Editing a nanobody against DndE

The target was the DNA sulfur modification protein DndE, from Eubacteriales.

Target sequence: MGFRLKTSKKTKEIFEEIGKSSNLKPFALSKIAVSLSLKDKTSIDDYENNDIDGLELQRSTVTGEFDAIFKALIEVNLNRNIDDDEYYPHYMKLHMDRGAELLLNRYKYSGGNLEKFLRNALNKGDANL

Starting nanobody: QVQLVESGGGLVQPGGSLRLSCAASGFTISEKAVTWVRQAPGKGPEWIATIYPNNLLDYDDSTKGRFTISRDNAKNTLYLQMTSLKPEDTALYYCAKLKEGAKMGDNLDGYYRGPGTQVTVSS

In silico complex, binder last:
């Protein structure tokens, strides 16, 4: 069975653009994106993105030692337990793609300035503490 | 209890087409990830495609473009449309659903699955 998460093409493009200006790797950006998405008040079940033509990401690379924590956060966000193949790749993919869109919007709000972007991300999303 | 029953297999010539069906009971097919797997003689199981609750589709690269996974939620049935069949597609085809609490992986012991339907592609 496949262990790979496949992002949308848009997510790949977002991570490439922001990665160049920030020197952050895709798997670091993926964690930031998922965290932003988990703080979003809109239910992830209302989000649809069936594009899988982006990055292919191994579970061990994306979640690493935080795999159990990410699964727990997603289950808390959903207010239910989920099967392992619903957690990864399914919900992780949706949170990553929605999170990438949120990340891009905050980057655009900052005018492409990395310091302003990080400040806005911390302030608008109730600071990713 | 979860049950999965495959049908629609048979003998077909190279270049031909088949549509496989998987009748599901004991769960709602639209609420869970459901997968097609095949196993050729002397080989391990090979993942083909998965459909997820929001109609996200994921395919193995070797069959992408030739095979299409779909479902009919009213009939609680999963489908695999196969076209441009090759002798290398000869296998037992079955559908699978991960058991509650099981970890996703290569080991099918964690999955509910049906008895399968044989597809034989030969001239």
């Amino acid at each position: 069975m496949g262990f790979r998460l496949k992002t949308s093409k848009k997510t790949k493009e977002i991570f490439e653009e922001i990665g160049k200006s920030s020197n952050l790797k895709p798997f670091a950006l993926s964690k930031i994106a998922v965290s932003l998405s988990l703080k979003d008040k809109t239910s992830i079940d209302d989000y649809e993105n069936n594009d899988i033509d982006g990055l292919e990401l191994q579970r061990s690379t994306v979640t690493g030692e935080f795999d159990a924590i990410f699964k727990a956060l997603i289950e808390v966000n959903l207010n239910r337990n989920i099967d392992d193949d619903e957690y990864y790749p399914h919900y992780m993919k949706l949170h990553m793609d929605r999170g990438a869109e949120l990340l891009l919007n905050r980057y655009k709000y900052s005018g492409g300035n990395l310091e302003k972007f990080l400040r806005n991300a911390l302030n608008k999303g109730d600071a990713n503490l | 209890q979860v049950q999965l029953v495959e049908s629609g297999g048979g003998l077909v010539q190279p270049g031909g087409s088949l549509r496989l069906s998987c009748a599901a009971s004991g769960f709602t097919i639209s609420e869970k990830a459901v997968t097609w797997v095949r196993q050729a003689p002397g080989k391990g199981p090979e993942w083909i495609a998965t459909i997820y609750p929001n109609n996200l589709l994921d395919y193995d690269d070797s069959t992408k473009g030739r095979f299409t996974i779909s479902r009919d939620n009213a009939k609680n049935t999963l489908y695999l449309q196969m076209t441009s069949l090759k002798p290398e597609d000869t296998a037992l085809y079955y559908c699978a659903k991960l058991k509650e609490g099981a970890k996703m992986g290569d080991n099918l012991d964690g999955y509910y699955r049906g008895p399968g339907t044989q597809v034989t592609v030969s001239s």

Every structure and binding outcome here was predicted by computer, and none was measured in an experiment.

The first step made E31Y/K97G/L98N/E100Q, and predicted affinity slipped. The binder's K97 had formed a salt bridge with target D83, and its L98 had rested against target D84 and D85. Losing those side chains plausibly hurt, but the variant had no reliable pose in which to check. The starting design remained the incumbent.

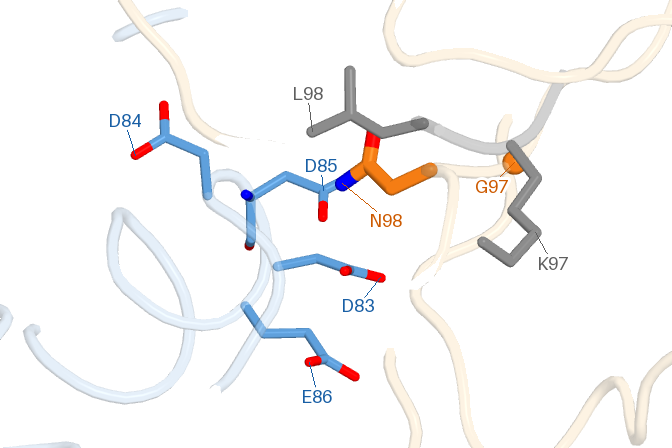
L98N and K97G laid onto the earlier pose near target D83 to E86, with old side chains gray, new ones orange and target residues blue. Here and below, any dashes link polar atoms that lie close in one sampled model; the text follows the consensus of the predictions, so the two can differ.

After A102Y/M104E, the binder was predicted to hold the target more loosely than the incumbent did, and it could not be placed with confidence. Its M104 had nestled among target F3, D84, D85 and P89. A glutamate there may have been repelled by the aspartates, though the tyrosine could share the blame.

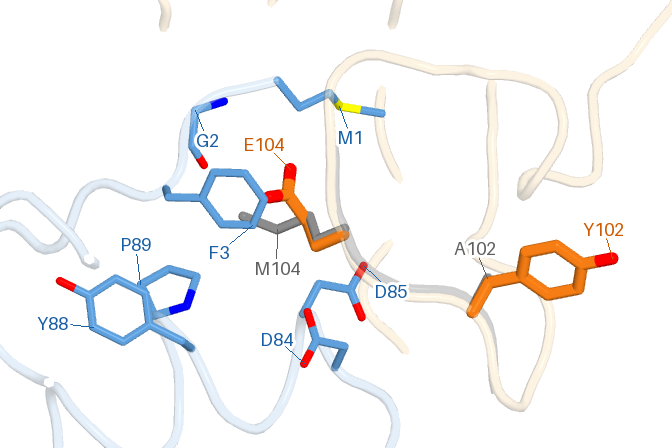
M104E and A102Y beside target F3, D84, D85 and P89.

The modelled complex with N54E/G105L was likely looser than the incumbent's, and its geometry was uncertain. Binder N54 had leaned on target H90, while binder G105 had only grazed target M1 and F3. This step could not separate the added charge from the added bulk.

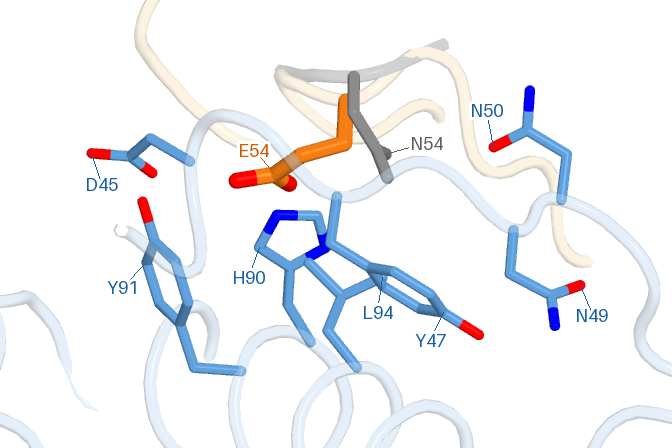
N54E laid onto the earlier pose near target D45, H90 and Y91.

Next came N54G/M104L/G105S/D106S, which gave a looser predicted binder. The edits disturbed several contacts at once: binder N54 against target H90, binder M104 between target F3 and D85, and the hydrogen bond from binder D106 to the backbone of target M1. Without a dependable pose, the cause stayed open.

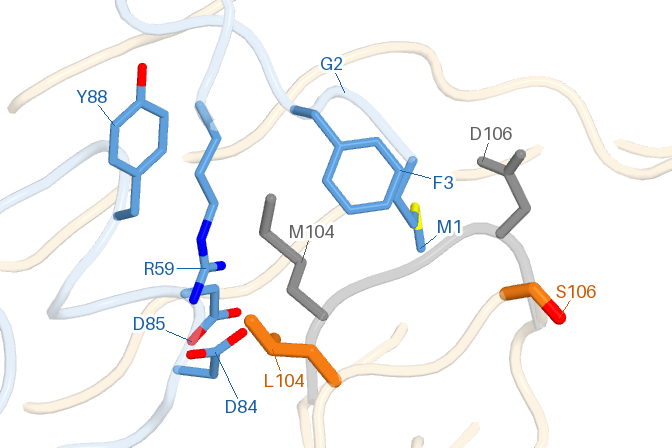
M104L and D106S laid onto the earlier pose near target M1, F3 and D84.

The T35N/N54I/M104K/D106F variant was expected to bind about as tightly as the incumbent, which stayed. Binder I54 reached target L94 as well as H90. Binder K104 kept the backbone hydrogen bond to target D84 and bonded to the backbone of G2, while binder F106 traded a hydrogen bond for packing on target M1 and F3. Gains and losses may have cancelled.

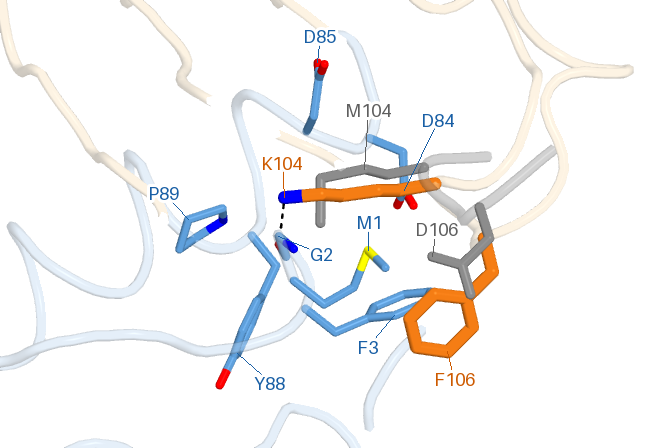
M104K and D106F beside target M1, G2, F3 and D84.

Where N54L/L98N/K103R/M104V was made, computed affinity fell, and no trustworthy pose emerged. Binder L98 and M104 had both covered target D84 and D85, which asparagine and the shorter valine may have done less well. Arginine at binder position 103 also retained a positive charge where lysine had sat close to target R59.

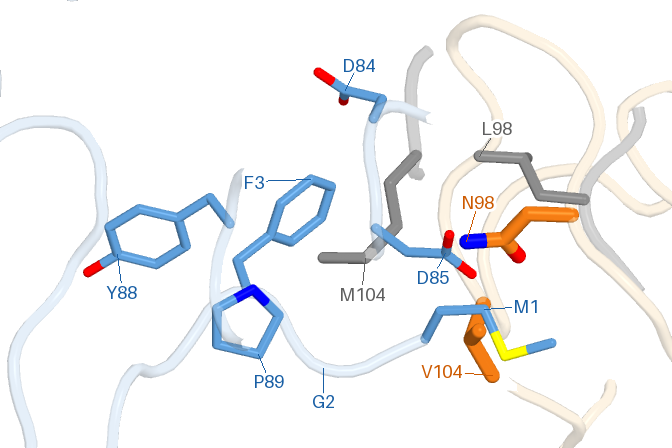
M104V and L98N laid onto the earlier pose near target D84 and D85.

After P53A/N54L/L56M/M104P, the binder was predicted to grip the target far more tightly, and it became the incumbent. Binder P53 had touched target H90, whereas A53 made a backbone hydrogen bond to target E86, plausibly because alanine has the backbone NH that proline lacks. Binder A33 and Y52 also settled against that glutamate.

Nearby, binder L54 lay against target H90 and Y91, and binder M56 against target I52, H90 and K93. Binder P104 still covered target D84 and D85, though it gave up the backbone bond to D84. No single edit could claim the gain.

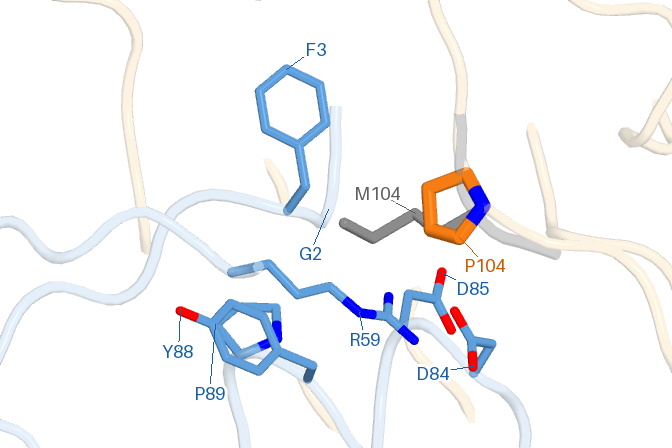
M104P beside target F3, D84, D85 and P89.

With L54T/P104R, the modelled complex was likely looser than the new incumbent's. Binder T54 hydrogen-bonded to target H90 but lost Y91, and binder R104 bonded to target D84 and Y88. Meanwhile, binder M56 and D58 both came away from target I52. The new polar contacts apparently did not repay the lost packing.

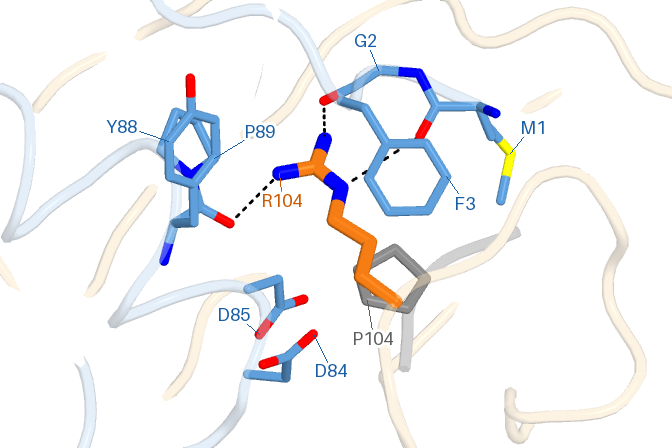
P104R beside target F3, D84, D85 and Y88.

L54K was evaluated by itself and gave a tighter predicted binder, which was carried forward. The lysine kept leucine's packing on target H90 and Y91 and extended it to L94. It added a salt bridge with target E48, a hydrogen bond to the backbone of D45 and, through its own backbone, a bond to N50. Lysine seemed to suit this site because its long hydrocarbon stem could cover the rings while its charged tip reached polar partners beyond.

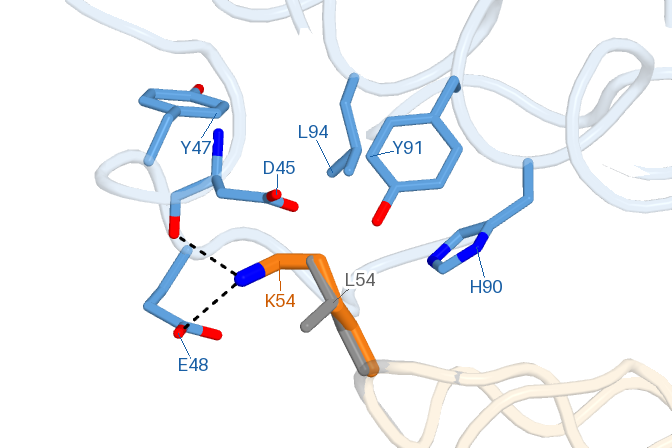
L54K among target D45, E48, H90, Y91 and L94.

The A102H/D106S variant was expected to bind more tightly still, and it took over as incumbent. Binder H102 only brushed target D84, as alanine had. Binder D106 had by now been left skimming target M1 and G2, and S106 packed against that methionine. Shedding a negative charge near an acidic surface may also have helped, but neither edit was tried alone.

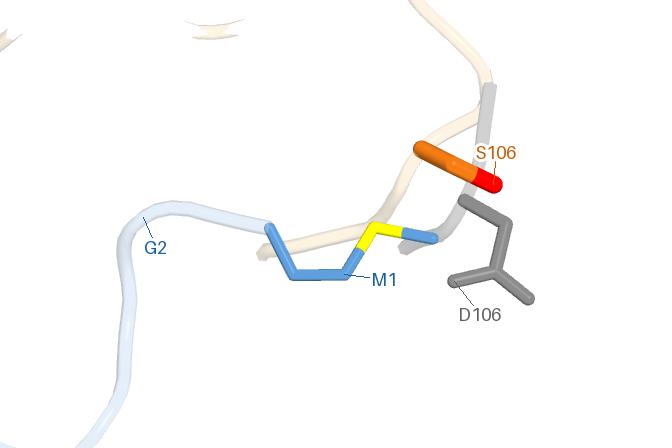
D106S beside target M1 and G2.

Where T50V was made, predicted affinity was preserved, and the edit was not kept. Binder T50 had lacked a steady partner, whereas valine met target M1. Binder W47 gained a backbone hydrogen bond to the same residue, and binder A33 and Y52 reached target D85. The contacts did not explain why these additions brought no benefit.

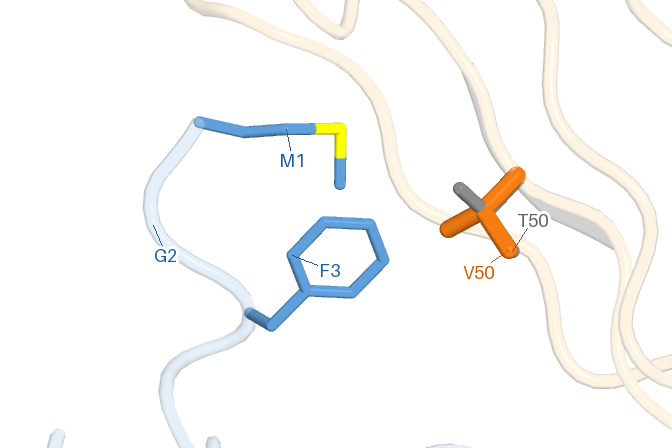
T50V beside target M1, G2 and F3.

After E31A/M56D/D58A/Y59M, the binder's predicted hold was far looser, with no credible pose. Binder D58 had formed salt bridges with target R4 and K6, which alanine could not make. The edits also put a short, charged aspartate where binder M56 had packed on target I52, H90 and K93. These seemed likelier causes than the changes to binder E31 and Y59, which had scarcely met the target.

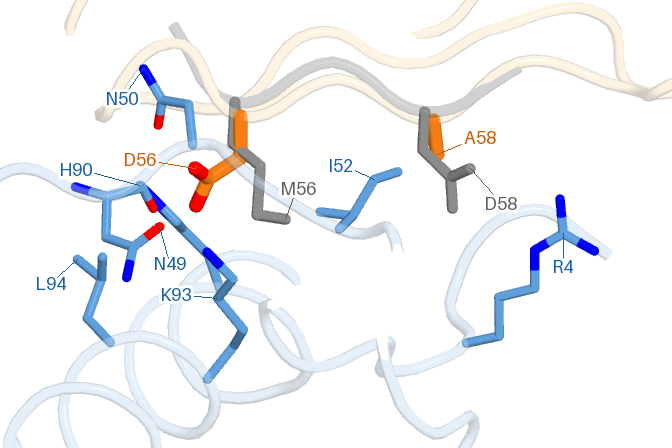
M56D and D58A laid onto the earlier pose near target R4, I52 and K93.

The modelled complex with K54Q was likely far looser than the incumbent's, and the binder's placement became uncertain. Glutamine can donate hydrogen bonds, but it is shorter than lysine and uncharged. This lone edit suggested that the salt bridge to target E48, the reach to the backbones of D45 and Y47, or both, mattered greatly.

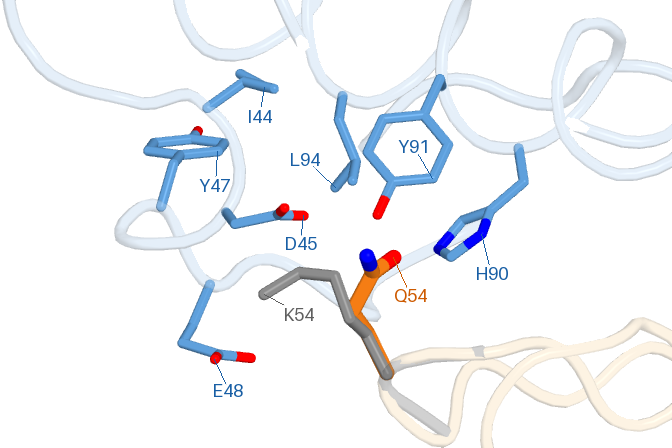
K54Q laid onto the earlier pose near target D45, Y47 and E48.

Then came A53P/M56L, a return to the starting residues at both positions, which gave a far looser predicted binder. Binder L56 kept methionine's partners and added target N50. Binder P53 returned to target H90, however, and target E86 lost its backbone bonds to binder positions 33 and 53, along with its packing on A33 and Y52. A new salt bridge from binder K32 to target E86 did not compensate. The contacts pointed toward the proline, although it was not tested separately.

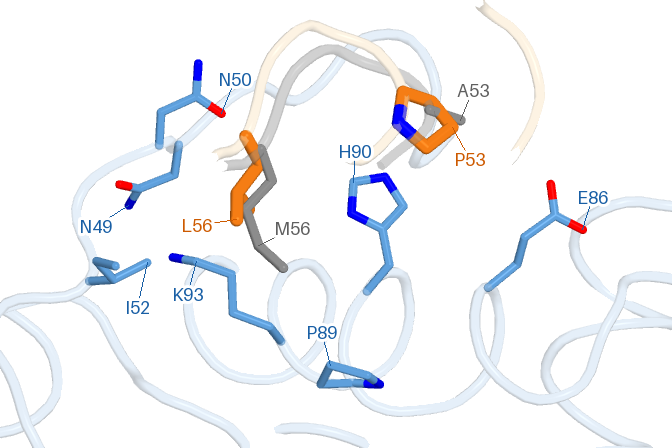
M56L and A53P beside target I52, E86, H90 and K93.

Taken alone, G105L was expected to bind about as tightly as the incumbent, and it was set aside. The binder's glycine had made no lasting contact, and leucine only grazed target M1 and F3. That tolerance made N54E the stronger suspect in the earlier N54E/G105L step, though the surrounding design had since changed.

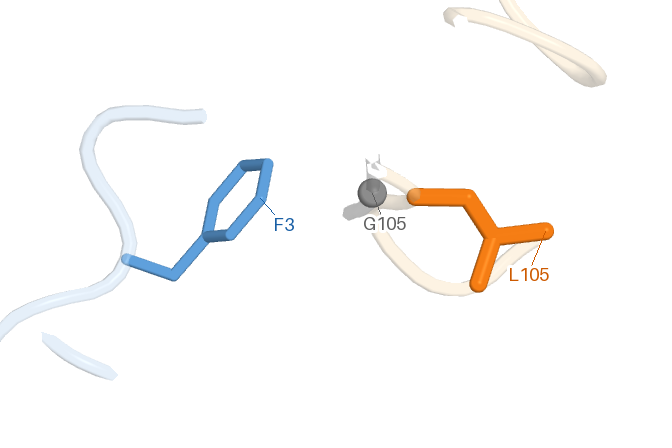
G105L beside target F3.

Where Y52R/Y59P was made, computed affinity dropped steeply, leaving no convincing pose. Binder Y52 had lain against target E86, P89 and H90, and arginine may have been a poor substitute for its ring. Binder Y59 had hardly touched target R4, but proline there could have distorted the backbone next to the binder's D58.

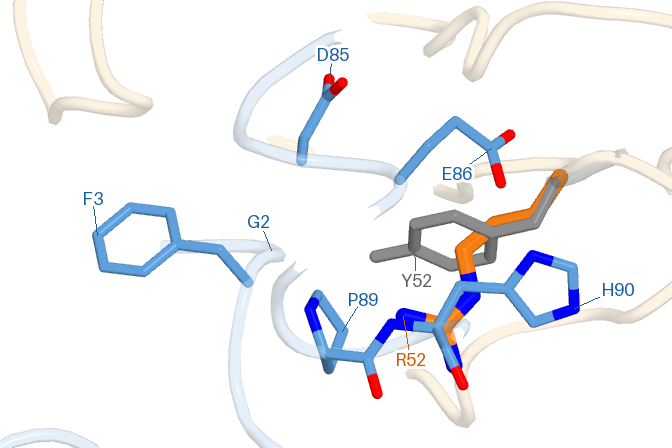
Y52R laid onto the earlier pose near target E86, P89 and H90.

The best design overall carried P53A/N54K/L56M/A102H/M104P/D106S. It was predicted to bind far more tightly than the start, with a confidently modelled interface.

Final nanobody: QVQLVESGGGLVQPGGSLRLSCAASGFTISEKAVTWVRQAPGKGPEWIATIYAKNMLDYDDSTKGRFTISRDNAKNTLYLQMTSLKPEDTALYYCAKLKEGHKPGSNLDGYYRGPGTQVTVSS

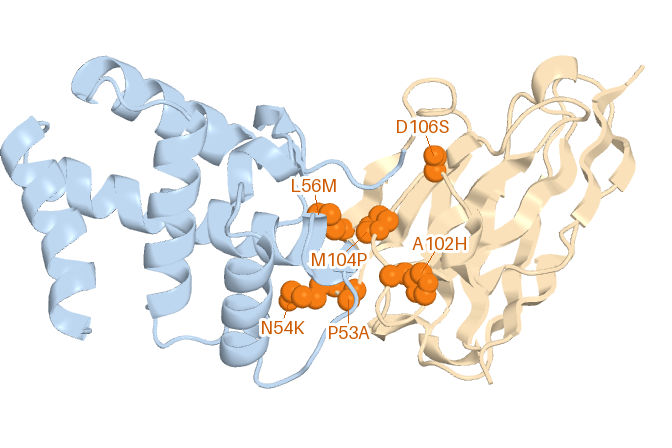
The whole final complex, with the target pale blue, the binder pale orange and side chains that differ from the start as orange spheres.

Against this target, the predictions favored a binder anchored through CDR2. The clearest preference was for lysine at binder position 54, long enough to cross target H90, Y91 and L94 and charged to pair with E48. Evidence from combined edits favored alanine at 53, with its backbone free to bond to target E86, and tyrosine at 52 against the same residue. It also favored a hydrophobic side chain such as methionine at 56, and aspartate at 58 facing target R4 and K6.

Elsewhere, the favored design paired binder K32 and K97 with target D83, covered target D84 and D85 with binder L98 and P104, and set binder W47 and a small, neutral S106 against target M1. The predictions argued against giving up the binder's lysine at 54 and, less directly, against proline at 53 or acidic residues at 56 and 104. Extra hydrophobic bulk at binder positions 50 and 105 was tolerated but brought no predicted gain.